Biochemist: The target is an MmcQ/YjbR family DNA-binding protein from Alphaproteobacteria, possibly just one domain. Its site consists largely of loops, and the binder is a helical miniprotein of 77 residues.

Target: MAGAVLMATRIPAPRGDIQRFRLRGSRGGRTVRAMTRALVTEICTALPGVEHSDPWGGGHDAWKVAGKMFAVVGTAADGVSVKTTSIEDAAFLIELGRAERAPYFHRSWVRVPWGVTDRAELEDRISTSYRLVRGGLTRRVQTGLPPLPDPSAGA

Starting binder: SKKEEFYRLIDEFNELLDQDDPDEDELERLHNEIFDAFEAASKADNDEDAYMIAIYNAFKRLDEKFPDAYKAIKDSQ

In silico complex, binder last:
């Protein structure tokens, strides 16, 4: 607050996409984590039949479909754990530096840290996990969920 | 039940962790069987939160007490 109050002029300089004039100063690392956690929330809540819980307490986000987890943000809020197609795909993503081993999940899961991802990749990884988890549900359960969006529709 | 089998394996795993020098082959076996039992119990149950809490607590405890054993199990996967 004090730093923002000391800015006597209203002239916008610096320019561009940088949010240098935020009312309350937040370090870029914490602001990025908060924004990316919010982005995961935006992506997940747009998926059909999504539920949320915090089963471990202390600020986890467990995103579920029909009671089954497909995306988890831990309390450090520095990445999201998601299911991949196979153990081999998970290992490949880790080898490429696109993800890390998801702690305490089956080795077909990975954790996508905020520092190596962008919106499009994040949407793809979450959507893939959601479809894998939903596809593993019984046919009866799947038909009770709202329909999947058309993949060709772009989101 | 699938739920009872899952928690029986969790209990057996935690009993192993109570030992001073637990058998790593048994820890690895139970680690893998717990994931299989979780999938079976989760299919029979609409909410998997309690199972995930039990897994988290057990594997975190393994990681804290015997980090080299946990690393060896992960490397063998």

Structural biologist: All the structures and binding outcomes here are computational estimates, and none has been measured.

Biochemist: What comes of phenylalanine in place of the binder's Glu48, in helix 3?

Structural biologist: It ranks worse. The ring reaches target Gly67, Lys68 and Met69, but cannot make glutamate's hydrogen bond to the Met69 backbone.

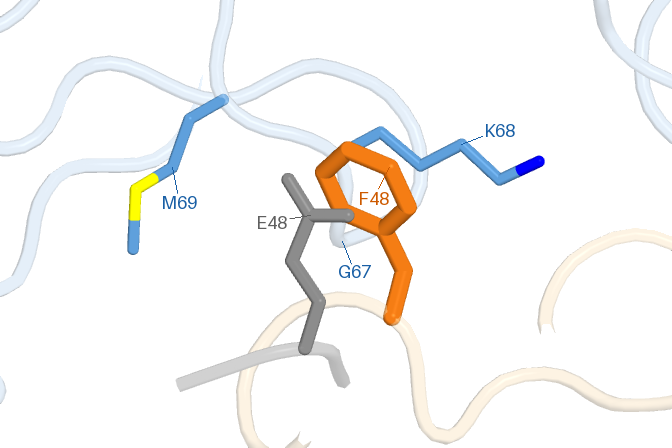
Phenylalanine in place of Glu48 near target Gly67, Lys68 and Met69, with the old side chain gray, the new orange and target residues blue. Only one of the repeated predictions is pictured each time, with dashes for its possible hydrogen bonds; some don't hold up in repeat predictions, and the text doesn't count them.

Biochemist: And phenylalanine in place of Tyr70, in helix 4?

Structural biologist: It is predicted to be very damaging. Tyrosine rests against target Tyr104, whereas phenylalanine finds no lasting partner and the binder shifts. The hydroxyl may help position the ring.

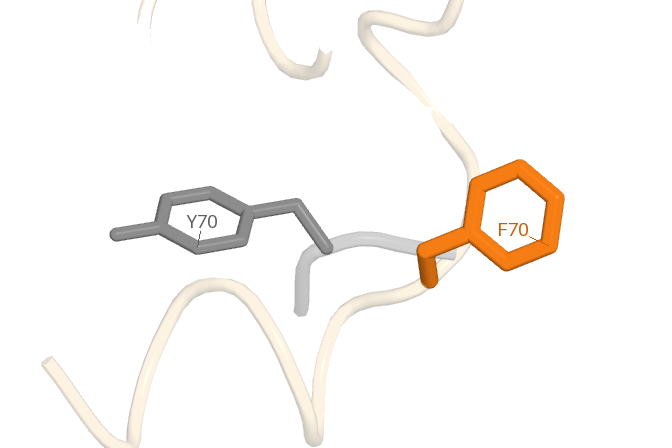
Phenylalanine in place of Tyr70, with the old binder overlaid on the new pose.

Biochemist: Next, helix 3 takes proline in place of Glu48, tryptophan in place of Tyr56 and tyrosine in place of Phe59.

Structural biologist: They rank far worse, with no reliable placement of the binder. Proline might disturb the helix, or larger side chains might crowd target Trp56 and Tyr104, but the effects cannot be separated.

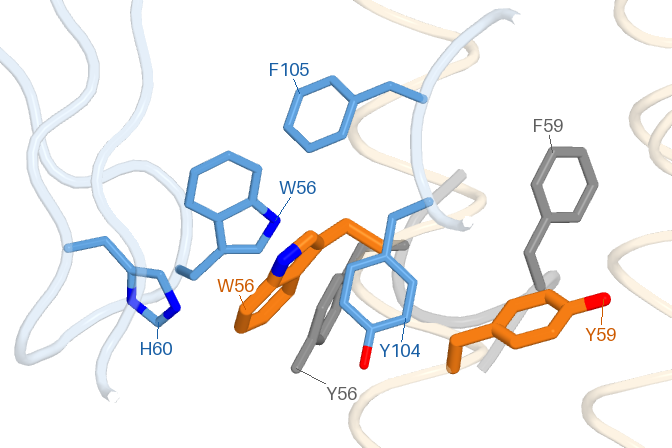
Tryptophan in place of Tyr56 and tyrosine in place of Phe59, near target Trp56 and Tyr104.

Biochemist: What about aspartate in place of Asn46, in a loop?

Structural biologist: The calculation favors it, making this the best design so far. Asparagine only grazes the target, while aspartate's backbone hydrogen-bonds to target Lys68, whose charge may also attract it. Binder Phe38 and Glu39 now meet target His106, though Glu48 loses its earlier contacts.

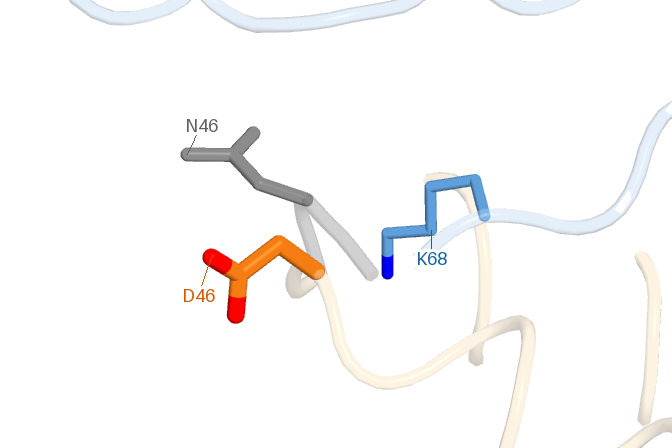
Aspartate in place of Asn46 beside target Lys68, with the old binder overlaid on the new pose.

Biochemist: With Asp46 kept, how does glutamine in place of Tyr56 fare?

Structural biologist: It is predicted to be tolerated, but is not adopted. Tyrosine touches target Trp56, Tyr104 and Phe105 and hydrogen-bonds to His60. Glutamine still lies against Trp56 and Tyr104 and hydrogen-bonds to Trp56, perhaps compensating for the lost ring.

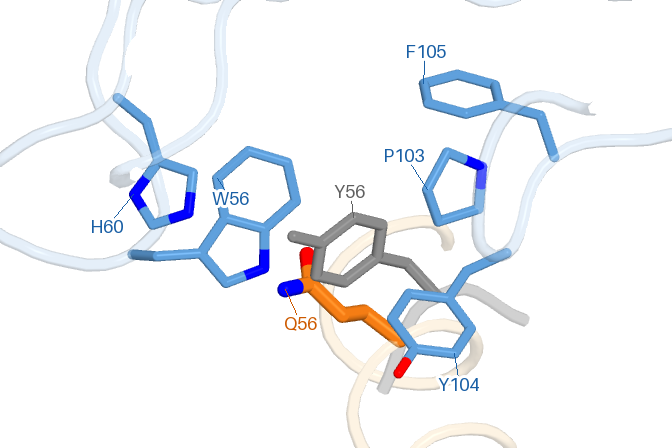
Glutamine in place of Tyr56 among target Trp56, His60, Tyr104 and Phe105.

Biochemist: And phenylalanine in place of Lys74, in helix 4?

Structural biologist: The modelled interaction gets weaker. Lysine hardly reaches target Arg101, and phenylalanine engages both it and Tyr104. However, the binder shifts and Phe38 and Glu39 leave target His106, which may outweigh the gain.

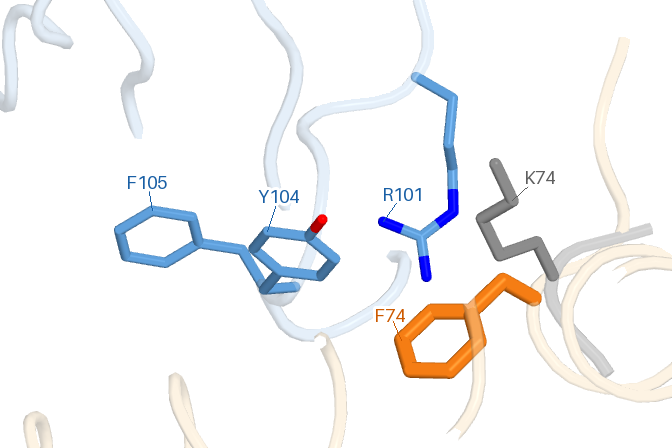
Phenylalanine in place of Lys74 near target Arg101 and Tyr104, with the old binder overlaid on the new pose.

Biochemist: This step puts valine in place of Asp49, phenylalanine in place of Lys60 and phenylalanine in place of Asp63, all in helix 3.

Structural biologist: The set is strongly disfavored, and the binding arrangement becomes uncertain. It removes Asp49's salt bridge with target Lys64 and Asp63's hydrogen bond to target Tyr104, though no single edit can be blamed.

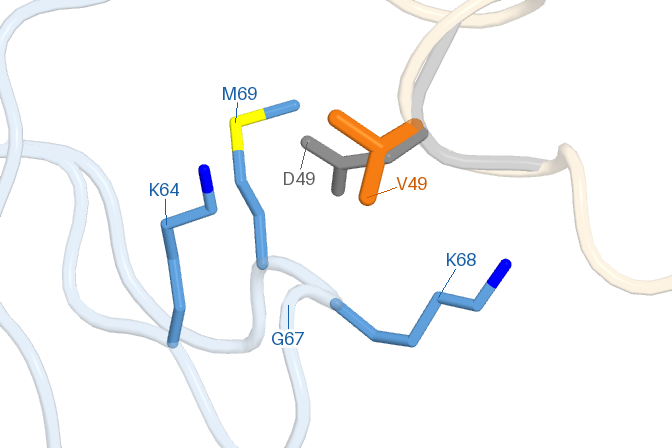
Valine in place of Asp49 near target Lys64, Lys68 and Met69, with the variant overlaid on the earlier pose.

Biochemist: How about glutamate in place of Phe35, in helix 2?

Structural biologist: That is predicted to strengthen binding, and it is carried forward. Phenylalanine leans on target Phe105 and His106. Glutamate forms salt bridges with target Arg101 and Arg107 and hydrogen-bonds to the Arg107 backbone, so its charge appears to suit this basic patch.

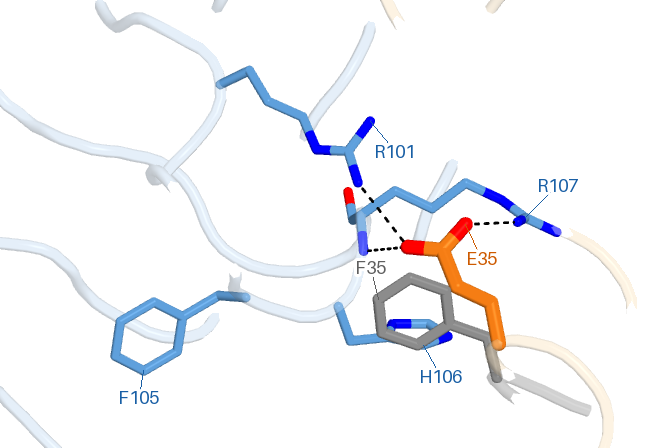
Glutamate in place of Phe35 near target Arg101, His106 and Arg107.

Biochemist: Now tryptophan in place of Asp49?

Structural biologist: It ranks far worse. Aspartate touches target Lys68 and Met69 and hydrogen-bonds to the Met69 backbone. Tryptophan merely rests on Met69, probably a poor trade beside this polar stretch.

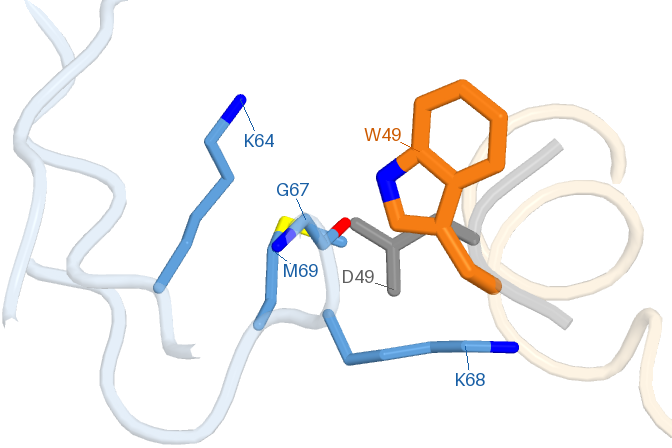
Tryptophan in place of Asp49 near target Lys68 and Met69.

Biochemist: And lysine in place of Tyr56?

Structural biologist: The modelled interaction gets much weaker. Lysine still reaches target Trp56, Tyr104 and His60, but the binder shifts and Glu35 loses its hydrogen bonds to the target's His106 and Arg107 loop. Since neutral glutamine is tolerated, positive charge may be the problem.

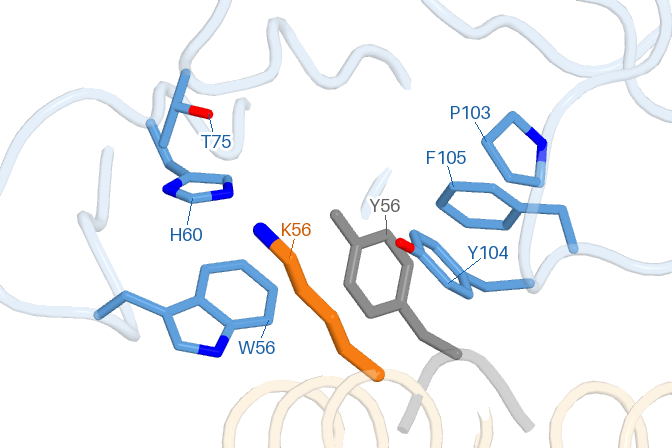
Lysine in place of Tyr56 among target Trp56, His60 and Tyr104.

Biochemist: What of isoleucine in place of Glu35, leucine in place of Tyr56 and methionine in place of Lys60?

Structural biologist: Together they are predicted to be highly damaging, leaving no dependable binding arrangement. These nonpolar side chains cannot reproduce Glu35's salt bridges or Tyr56's hydrogen bond, but each edit's share is unknown.

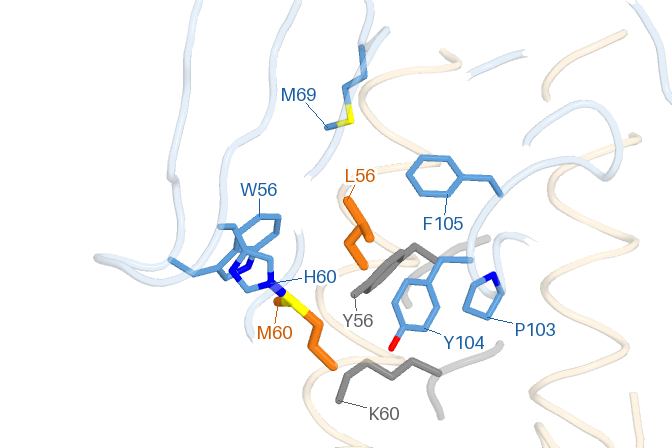
Leucine in place of Tyr56 and methionine in place of Lys60, near target Trp56, His60 and Tyr104.

Biochemist: Then aspartate in place of Glu35?

Structural biologist: The calculation disfavors it. Aspartate keeps the salt bridge with target Arg107 but loses Arg101, suggesting that it is too short to span both.

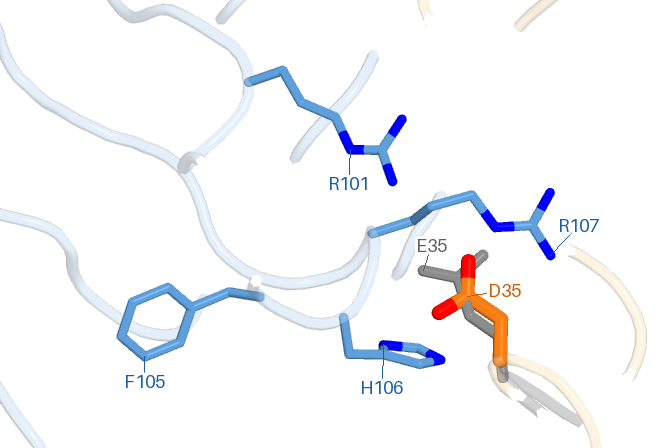
Aspartate in place of Glu35 near target Arg101, His106 and Arg107.

Biochemist: Does arginine in place of Lys60 change anything?

Structural biologist: It ranks about the same, so lysine stays. Both long, basic side chains lie against target Tyr104.

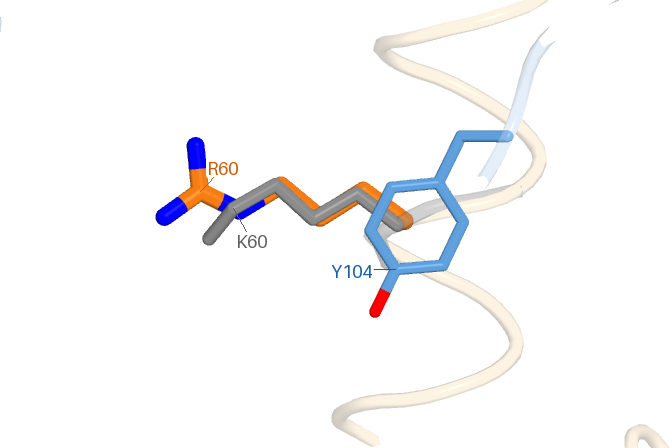
Arginine in place of Lys60 beside target Tyr104.

Biochemist: And lysine in place of Glu48?

Structural biologist: It is predicted to be tolerated, without being kept. Glutamate's salt bridge with target Lys83 goes, and lysine touches target Gly67. Binder Asp49 pairs with target Lys64, which may offset the loss.

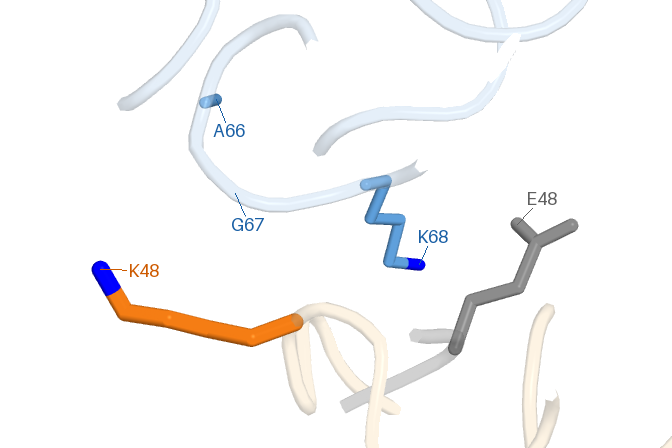
Lysine in place of Glu48 near target Gly67 and Lys68, with the old binder overlaid on the new pose.

Biochemist: What does tyrosine in place of Glu35 do?

Structural biologist: It is predicted to weaken binding. Tyrosine contacts target Phe105 and His106 and hydrogen-bonds to the Phe105 backbone, but that apparently cannot replace the salt bridges to the arginines.

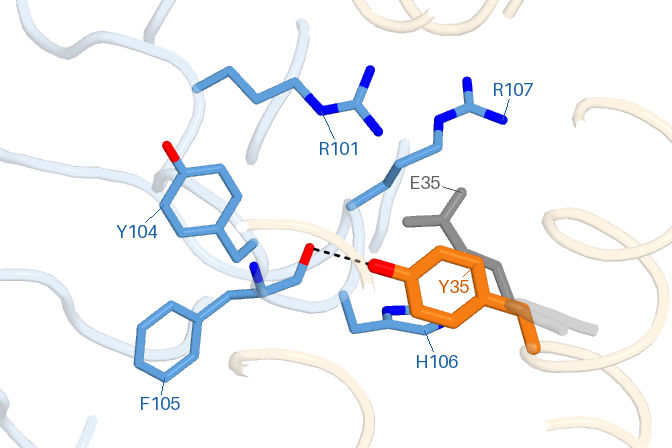
Tyrosine in place of Glu35 near target Arg101, Phe105, His106 and Arg107.

Biochemist: And glycine in place of Asp49?

Structural biologist: That ranks worse. Glycine only brushes target Gly67 and Met69, and binder Asp46 loses its hydrogen bond to target Lys68. Glycine's flexibility could also loosen the helix.

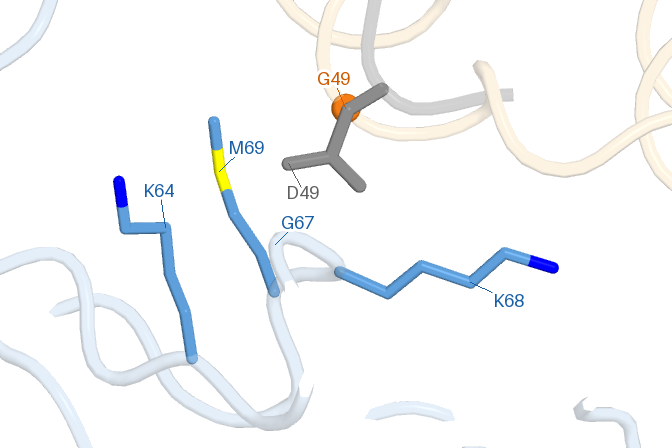
Glycine in place of Asp49 near target Gly67, Lys68 and Met69.

Biochemist: Next come serine in place of Asp49, methionine in place of Ile55 and glutamine in place of Lys74.

Structural biologist: The combination is predicted to be advantageous and becomes the best design so far. Serine hydrogen-bonds to the backbone of target Gly67 instead of Met69. Where their predecessors hardly reach, methionine in helix 3 settles against target Phe105 and His106, and glutamine hydrogen-bonds to target Arg101. Binder Asp46 and Glu48 lose their polar links, and no one edit can claim the overall gain.

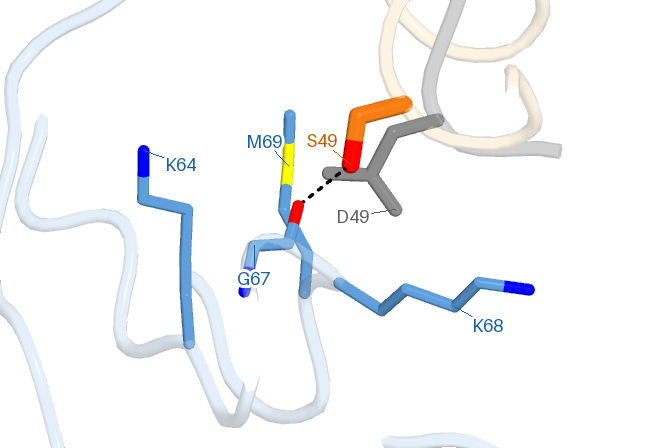
Serine in place of Asp49 near target Gly67, Lys68 and Met69.

Biochemist: From there, isoleucine in place of Glu39, in helix 2?

Structural biologist: The modelled interaction is essentially unchanged, and glutamate remains. Isoleucine still touches target His106, so glutamate's hydrogen bond to it seems dispensable.

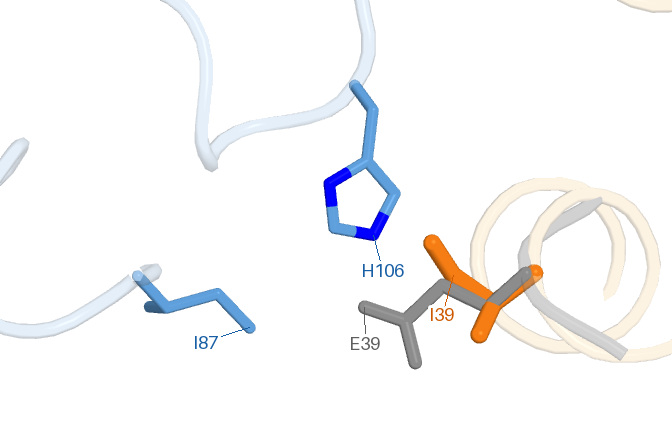
Isoleucine in place of Glu39 near target Ile87 and His106.

Biochemist: And leucine in place of Met55?

Structural biologist: It ranks about level, so methionine stays. Leucine loses target His106 but keeps the hydrophobic contact with Phe105, which may be enough.

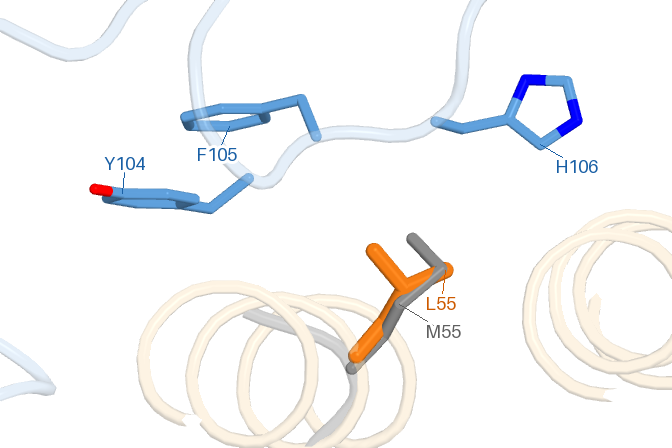
Leucine in place of Met55 near target Phe105 and His106.

Biochemist: Which design is best overall?

Structural biologist: The one carrying Glu35, Asp46, Ser49, Met55 and Gln74. It ranks far better than the start, with a confidently predicted interface.

Final binder: SKKEEFYRLIDEFNELLDQDDPDEDELERLHNEIEDAFEAASKADDDESAYMIAMYNAFKRLDEKFPDAYKAIQDSQ

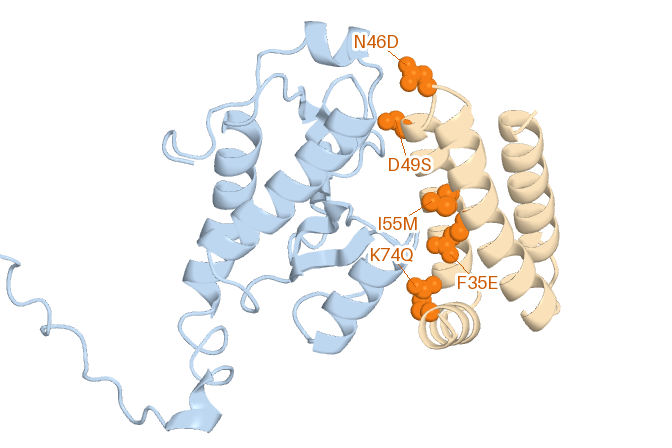
The final complex, with the target pale blue, the binder pale orange and side chains that differ from the start as orange spheres.

Biochemist: So what does this target want from a binder?

Structural biologist: The predictions favor hydrophobic and aromatic cover for target Trp56, Met69, Tyr104 and Phe105, supplied by binder Met52, Ile53, Met55, Tyr56 and Phe59. Binder Lys60, Asp63 and Tyr70 complete the surround of target Tyr104, and position 70 appears to need its hydroxyl.

At the edges, they favor glutamate at binder position 35, with the charge and reach for target Arg101 and Arg107, and aspartate over asparagine at 46. Small, polar Ser49 and hydrogen-bonding Gln74 fit too, though they are judged only together with Met55. There is latitude for isoleucine at 39, lysine at 48, leucine at 55, glutamine at 56 and arginine at 60.

The predictions argue against tryptophan or glycine at 49, lysine at 56, phenylalanine at 48, 70 or 74, and replacing several polar contacts with nonpolar side chains at once.